# Mutating a nanobody against a KEOPS complex Pcc1-like subunit

The target is a KEOPS complex Pcc1-like subunit from Methanobacteriales.

Target sequence: MKPQRIQGEFQIQLEDEKTAHIIWKAIKPEIENSPSTRSKMKMKREDKIIILKIESKDSTAFRAAMNSTLRWIKLAYDIIKLAKGDKLWNFQKTSNTN

Starting nanobody, numbered sequentially like the target: EVQLVESGGGLVQPGGSLRLSCAASGVTFSILLMGWFRQAPGKGREFVATHKRRGSRSRTNYADSVKGRFTISRDNAGNSVYLQMNSLRAEDTAVYYCLFVEYDEYYNEIVDLYWGQGTQVTVSS

All structures and mutational effects come from computation, not from experiment.

## Step 1: L99Y+D112M+L113E

L99Y+D112M+L113E, all in CDR3, is predicted to destabilize the complex severely. In the starting design, our first reference, L99 rests on the target's I79, D112 forms a salt bridge with its K25, and L113 lies against its I22, I79 and I80. The variant has no reliable pose. Putting a charged glutamate among three isoleucines is a plausible cause, though the three mutations cannot be separated.

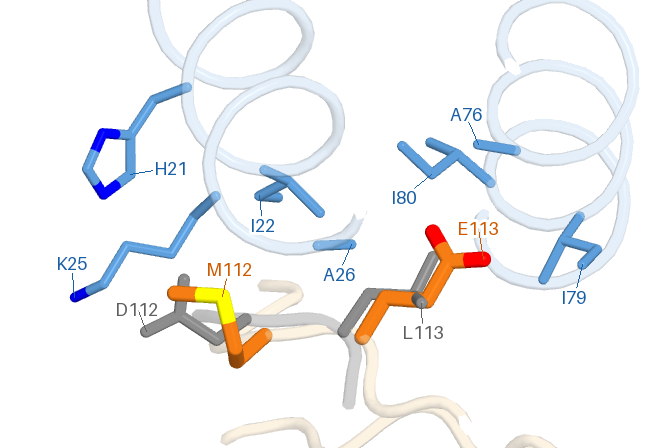
L113E and D112M near target I22, K25, I79 and I80, with old side chains gray, new ones orange and target residues blue. Dashes in these pictures mark polar contacts in a single prediction; the description keeps to bonds found in a majority of the models.

## Step 2: L32Y+L33S+L113T

With L32Y+L33S+L113T, the modelled interface deteriorates sharply. The reference's CDR1 leucines, L32 and L33, cover target A83, and L33 also reaches L82. Serine at 33 and threonine at 113 are smaller and more polar than leucine, so they may weaken two hydrophobic patches at once. No dependable pose is available to check this.

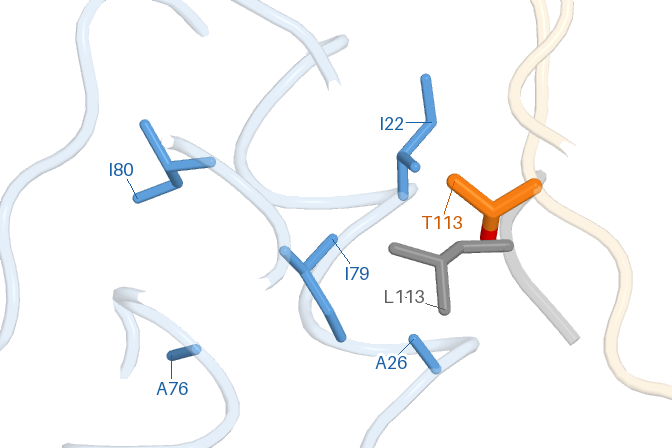
L113T beside target I22, A26, A76, I79 and I80.

## Step 3: L99I+V111Q+D112G

L99I+V111Q+D112G leaves the modelled interface about as good as before, and the reference stays. I99 keeps the contact with target I79, while Q111 grazes target K18 where valine grazed I22. Glycine at 112 gives up the salt bridge to K25, and as the nanobody shifts, its T50 leaves target L82. The salt bridge therefore seems dispensable, as exposed ion pairs competing with water often are.

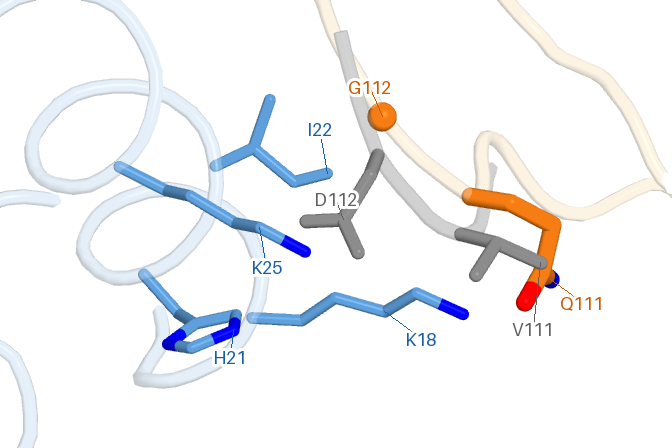
D112G and V111Q near target K18, H21, I22 and K25.

## Step 4: L33I+K52Y+L99I

The modelled interface deteriorates with L33I+K52Y+L99I. Both isoleucines keep the leucines' partners. In CDR2, however, K52 lay against target A83 and hydrogen-bonded to the backbone of L82 and A83, whereas tyrosine finds no lasting contact. The pose also moves: framework F37 loses target I79, and framework W115 trades L75 and I79 for I27. Lysine suits exposed carbonyls at a helix end, so its loss may contribute.

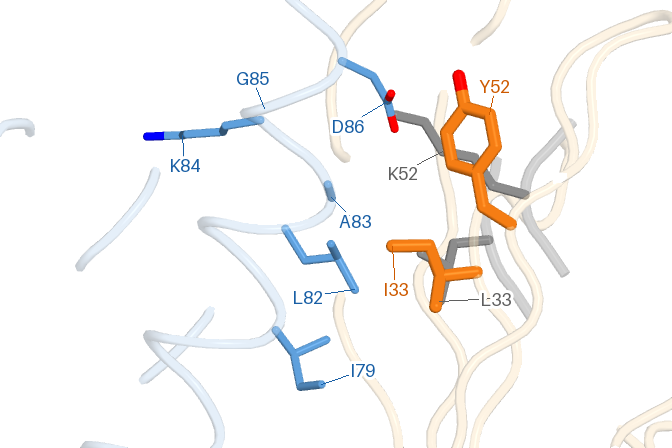
K52Y and L33I near target L82, A83, K84 and G85.

## Step 5: L32F+L99A+I110T

L32F+L99A+I110T is predicted to destabilize the complex greatly, and the variant cannot be placed with confidence. In the reference, I110 of CDR3 nestles against target I22, I80 and K84. Threonine offers less nonpolar surface there, alanine at 99 may fall short of target I79, and phenylalanine adds bulk beside A83. Any of these could matter.

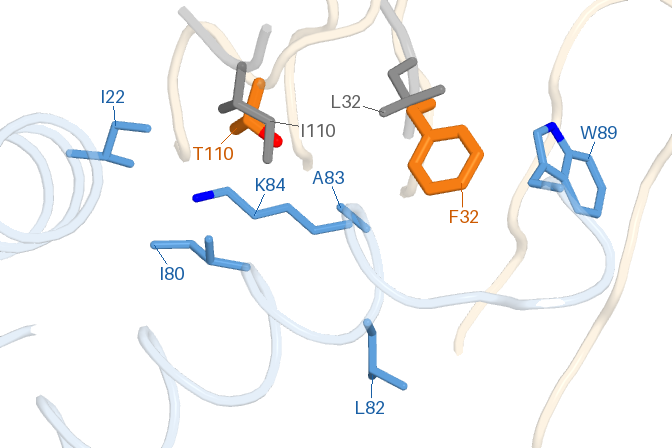
I110T and L32F with target I22, I80, A83 and K84.

## Step 6: K52F+I110D+L113K

A steep deterioration of the modelled interface follows K52F+I110D+L113K. Phenylalanine cannot make K52's hydrogen bonds, and the other two mutations put charges where the reference meets target I22, I79 and I80. Burying charge is costly, which may explain why no credible pose emerges.

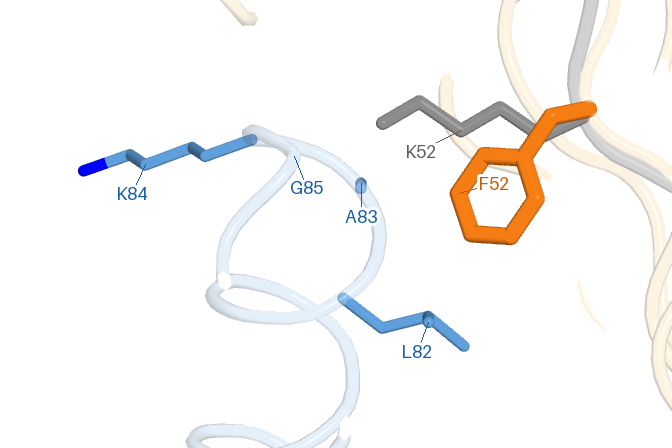
K52F, overlaid on the reference pose, near target L82, A83, K84 and G85.

## Step 7: S58V+V101I+I110L

S58V+V101I+I110L is predicted to stabilize the complex and becomes the reference. In CDR3, V101 only brushed target I79 and A83; isoleucine, one carbon larger, packs against both and against I80. L110 keeps target I22 and K84, exchanges I80 for A83, and hydrogen-bonds to K18 through its own backbone. Position 58 in CDR2 has no stable contact either way.

The pose adjusts, costing K52 its bond to target L82 and W115 its contact with L75. Fuller hydrophobic packing probably outweighs these losses, although no single mutation can take the credit.

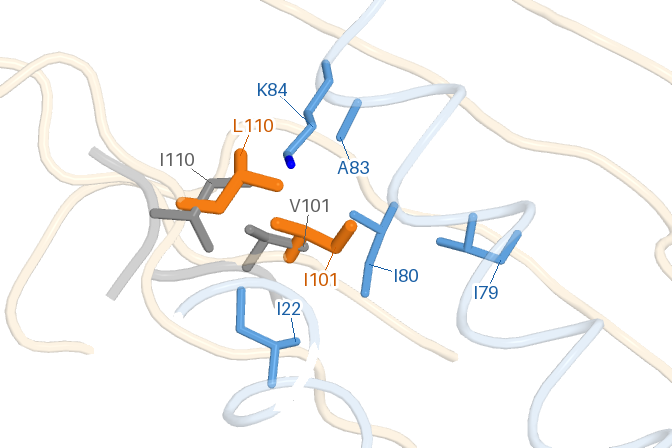
I110L and V101I against target I22, I79, I80, A83 and K84.

## Step 8: R54S+S56N+D112A

With R54S+S56N+D112A, the modelled interface improves, and all three mutations are carried into the new reference. In CDR2, S54 lightly touches target W89 where arginine had no settled partner, and position 56 remains out of contact. A112 drops the salt bridge to target K25 and merely skims I22, which L110 no longer packs against. These contacts do not explain the gain, but the salt bridge again looks unnecessary.

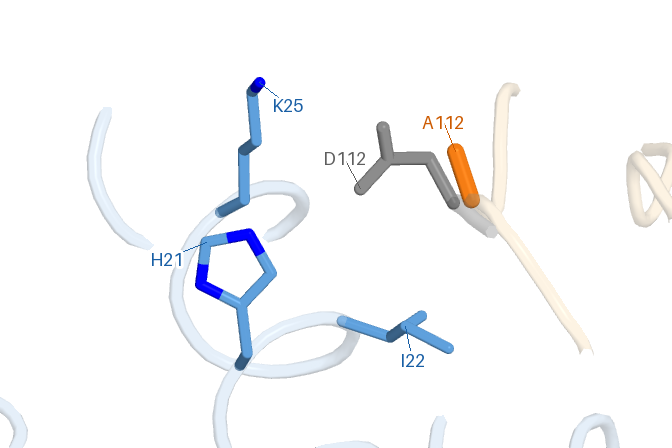
D112A beside target H21, I22 and K25.

## Step 9: L32E+S54N+L99R

L32E+S54N+L99R makes the modelled interface deteriorate badly, leaving no trustworthy pose. S54 had only a faint contact with target W89, so the likelier causes are the charges replacing L32 and L99. Their target partners, A83 and I79, have side chains that cannot compensate a charge.

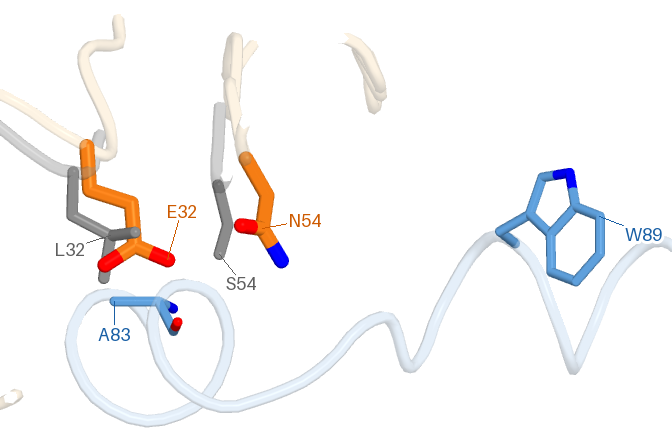
S54N and L32E near target A83 and W89.

## Step 10: L32D+L99R+L110S

For L32D+L99R+L110S, the prediction is a strongly destabilized complex with no well-defined pose. Positions 32 and 99 again become charged, and serine removes most of the side chain that L110 lays on target A83 and K84. Lost nonpolar contact is a reasonable explanation, though this step and the previous one share L99R and do not test position 32 independently.

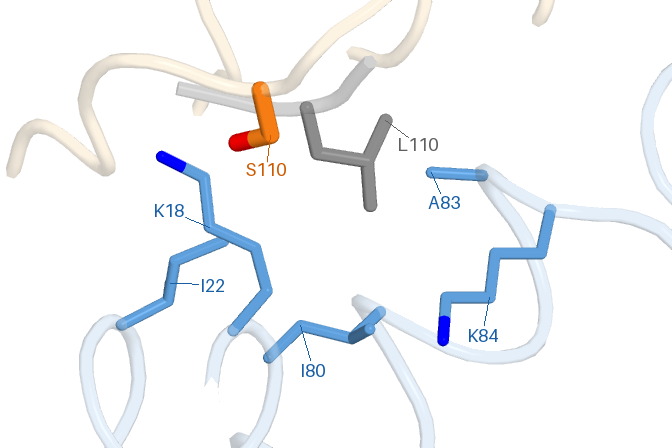
L110S, overlaid on the reference pose, near target I80, A83 and K84.

## Step 11: L33K+L99I+I101K

The modelled interface deteriorates drastically with L33K+L99I+I101K, and the nanobody's placement becomes uncertain. L99I was part of the neutral step 3, so suspicion falls on the lysines. They bring positive charge to positions that covered target I79, L82 and A83, close to the target's own K84.

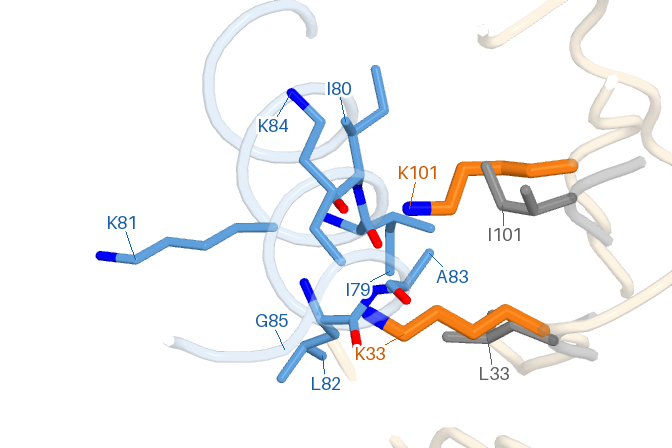
I101K and L33K, overlaid on the reference pose, near target I79, L82, A83 and K84.

## Step 12: L32M+S54D+E109Y

L32M+S54D+E109Y is predicted to destabilize the complex by a wide margin. M32 still rests on target A83. In CDR3, Y109 lies against target K18 but cannot form the salt bridge that glutamate made, while D54 grazes W89 and the like-charged D86. Losing an attraction and adding a possible repulsion could both contribute.

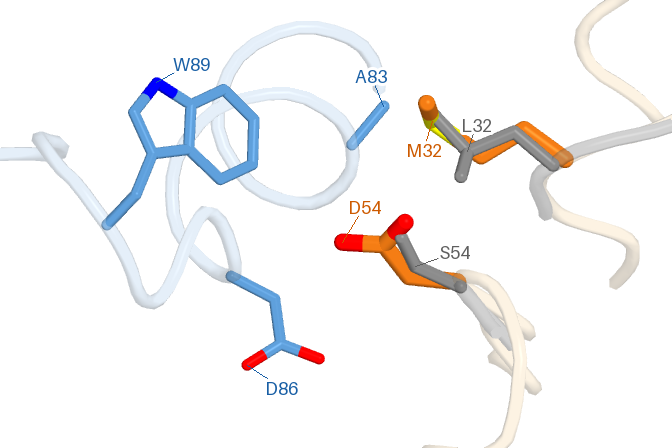
L32M and S54D near target A83, D86 and W89.

## Step 13: Y103W+L110K+V111I

Y103W+L110K+V111I brings a major deterioration of the modelled interface, with no convincing pose. In the reference, Y103 of CDR3 has no persistent target contact and V111 only skirts target K18 and I22. L110K is thus the leading suspect, since it would place a positive charge against target A83 and K84, though effects on loop shape remain possible.

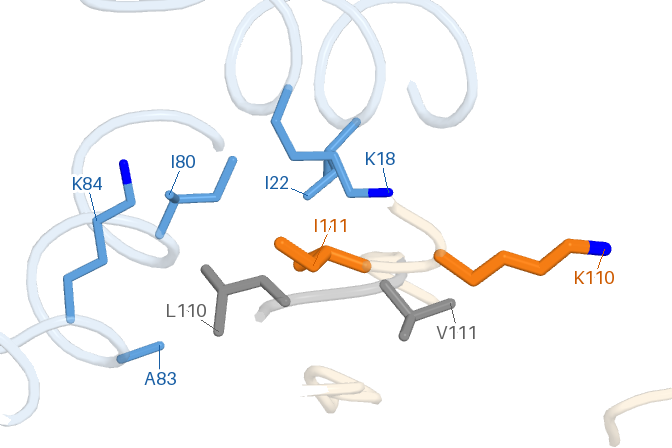
L110K and V111I, overlaid on the reference pose, near target K18, I22, A83 and K84.

## Step 14: L33N+K52A+L113M

L33N+K52A+L113M is predicted to destabilize the complex heavily. L113 by now sits on target A26 and A76, and methionine keeps both while adding I79 and I80. But N33 loses target L82 and only brushes A83, and A52 loses lysine's packing and hydrogen bond at A83. As the pose shifts, F37 gains target I79, while framework F47 leaves I79 and L82 and N61 leaves L82. The extra packing apparently cannot offset a loosened hold on the helix end.

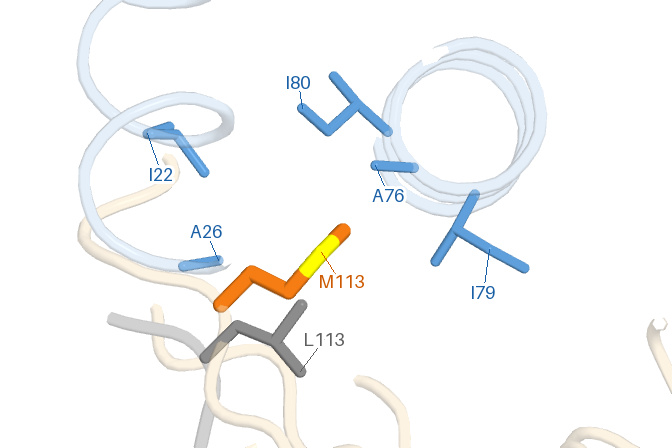
L113M among target I22, A26, A76, I79 and I80.

## Step 15: L33A+S54G+A112G

Under L33A+S54G+A112G, the modelled interface deteriorates markedly. A33 meets target W89 instead of L82 and A83, G54 loses its light touch on W89, and G112 skims I22 and K25. The nanobody moves: F47 exchanges target I79 and L82 for F91, T50 leaves L82, F37 gains I79, and N61 hydrogen-bonds to the backbone of W89. These new contacts seem a poor substitute for covering L82, and the glycines may also loosen the loops.

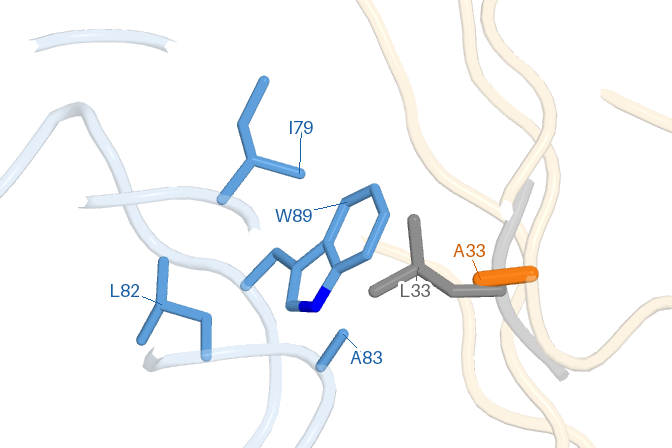
L33A with target I79, L82, A83 and W89.

## Step 16: L32Y+I101V+L110I

L32Y+I101V+L110I is predicted to destabilize the complex substantially. Y32 retains target A83, and I110 adds I22 to its contacts with A83 and K84, but V101 only grazes I79 and A83. The pose shifts, pulling F47 off target I79 and L82 and ending K52's packing on A83. Two of these mutations reverse changes from step 7, which supports the value of I101 and L110 together, although tyrosine may share the blame.

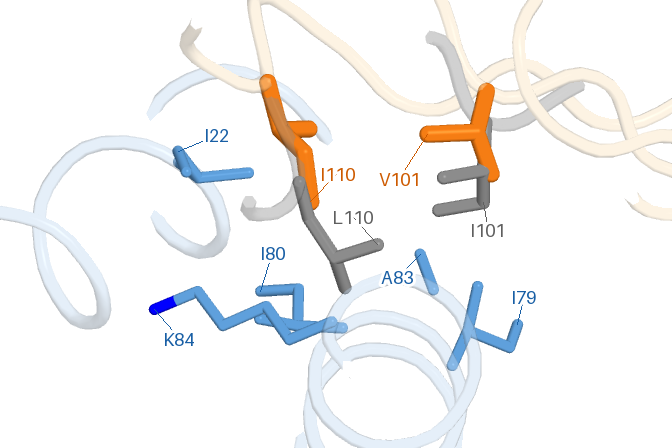
L110I and I101V against target I22, I79, I80, A83 and K84.

## What the predictions favor

The best design is the reference from step 8, carrying R54S+S56N+S58V+V101I+I110L+D112A. Its modelled interface is greatly improved over the start, and is predicted with moderate confidence.

Final sequence: EVQLVESGGGLVQPGGSLRLSCAASGVTFSILLMGWFRQAPGKGREFVATHKRSGNRVRTNYADSVKGRFTISRDNAGNSVYLQMNSLRAEDTAVYYCLFIEYDEYYNELVALYWGQGTQVTVSS

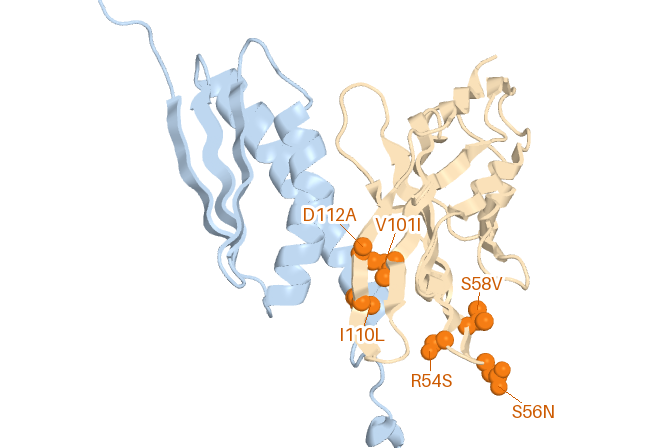
The final complex, with the target pale blue, the nanobody pale orange and side chains that differ from the start as orange spheres.

The predictions favor close nonpolar coverage of target I79, L82 and A83. The nanobody supplies it with leucines at 32, 33, 99 and 110 and isoleucine at 101, helped by F47, T50 and N61 around L82. Further along the same surface, L113 covers target A26 and A76, while framework F37, R45 and W115 between them engage target I27, W72 and L75.

Two polar contacts appear worth keeping: K52's hydrogen bond to the backbone of target A83, and E109's salt bridge with target K18. An acidic partner for target K25 seems unnecessary, and alanine serves at 112.

Avoid charged or small polar side chains at 32, 33, 99, 101, 110 and 113, and be wary of shrinking the hydrophobic ones or placing an acid near target D86. Because every mutation was tested in combination, these preferences are inferred from patterns across the steps.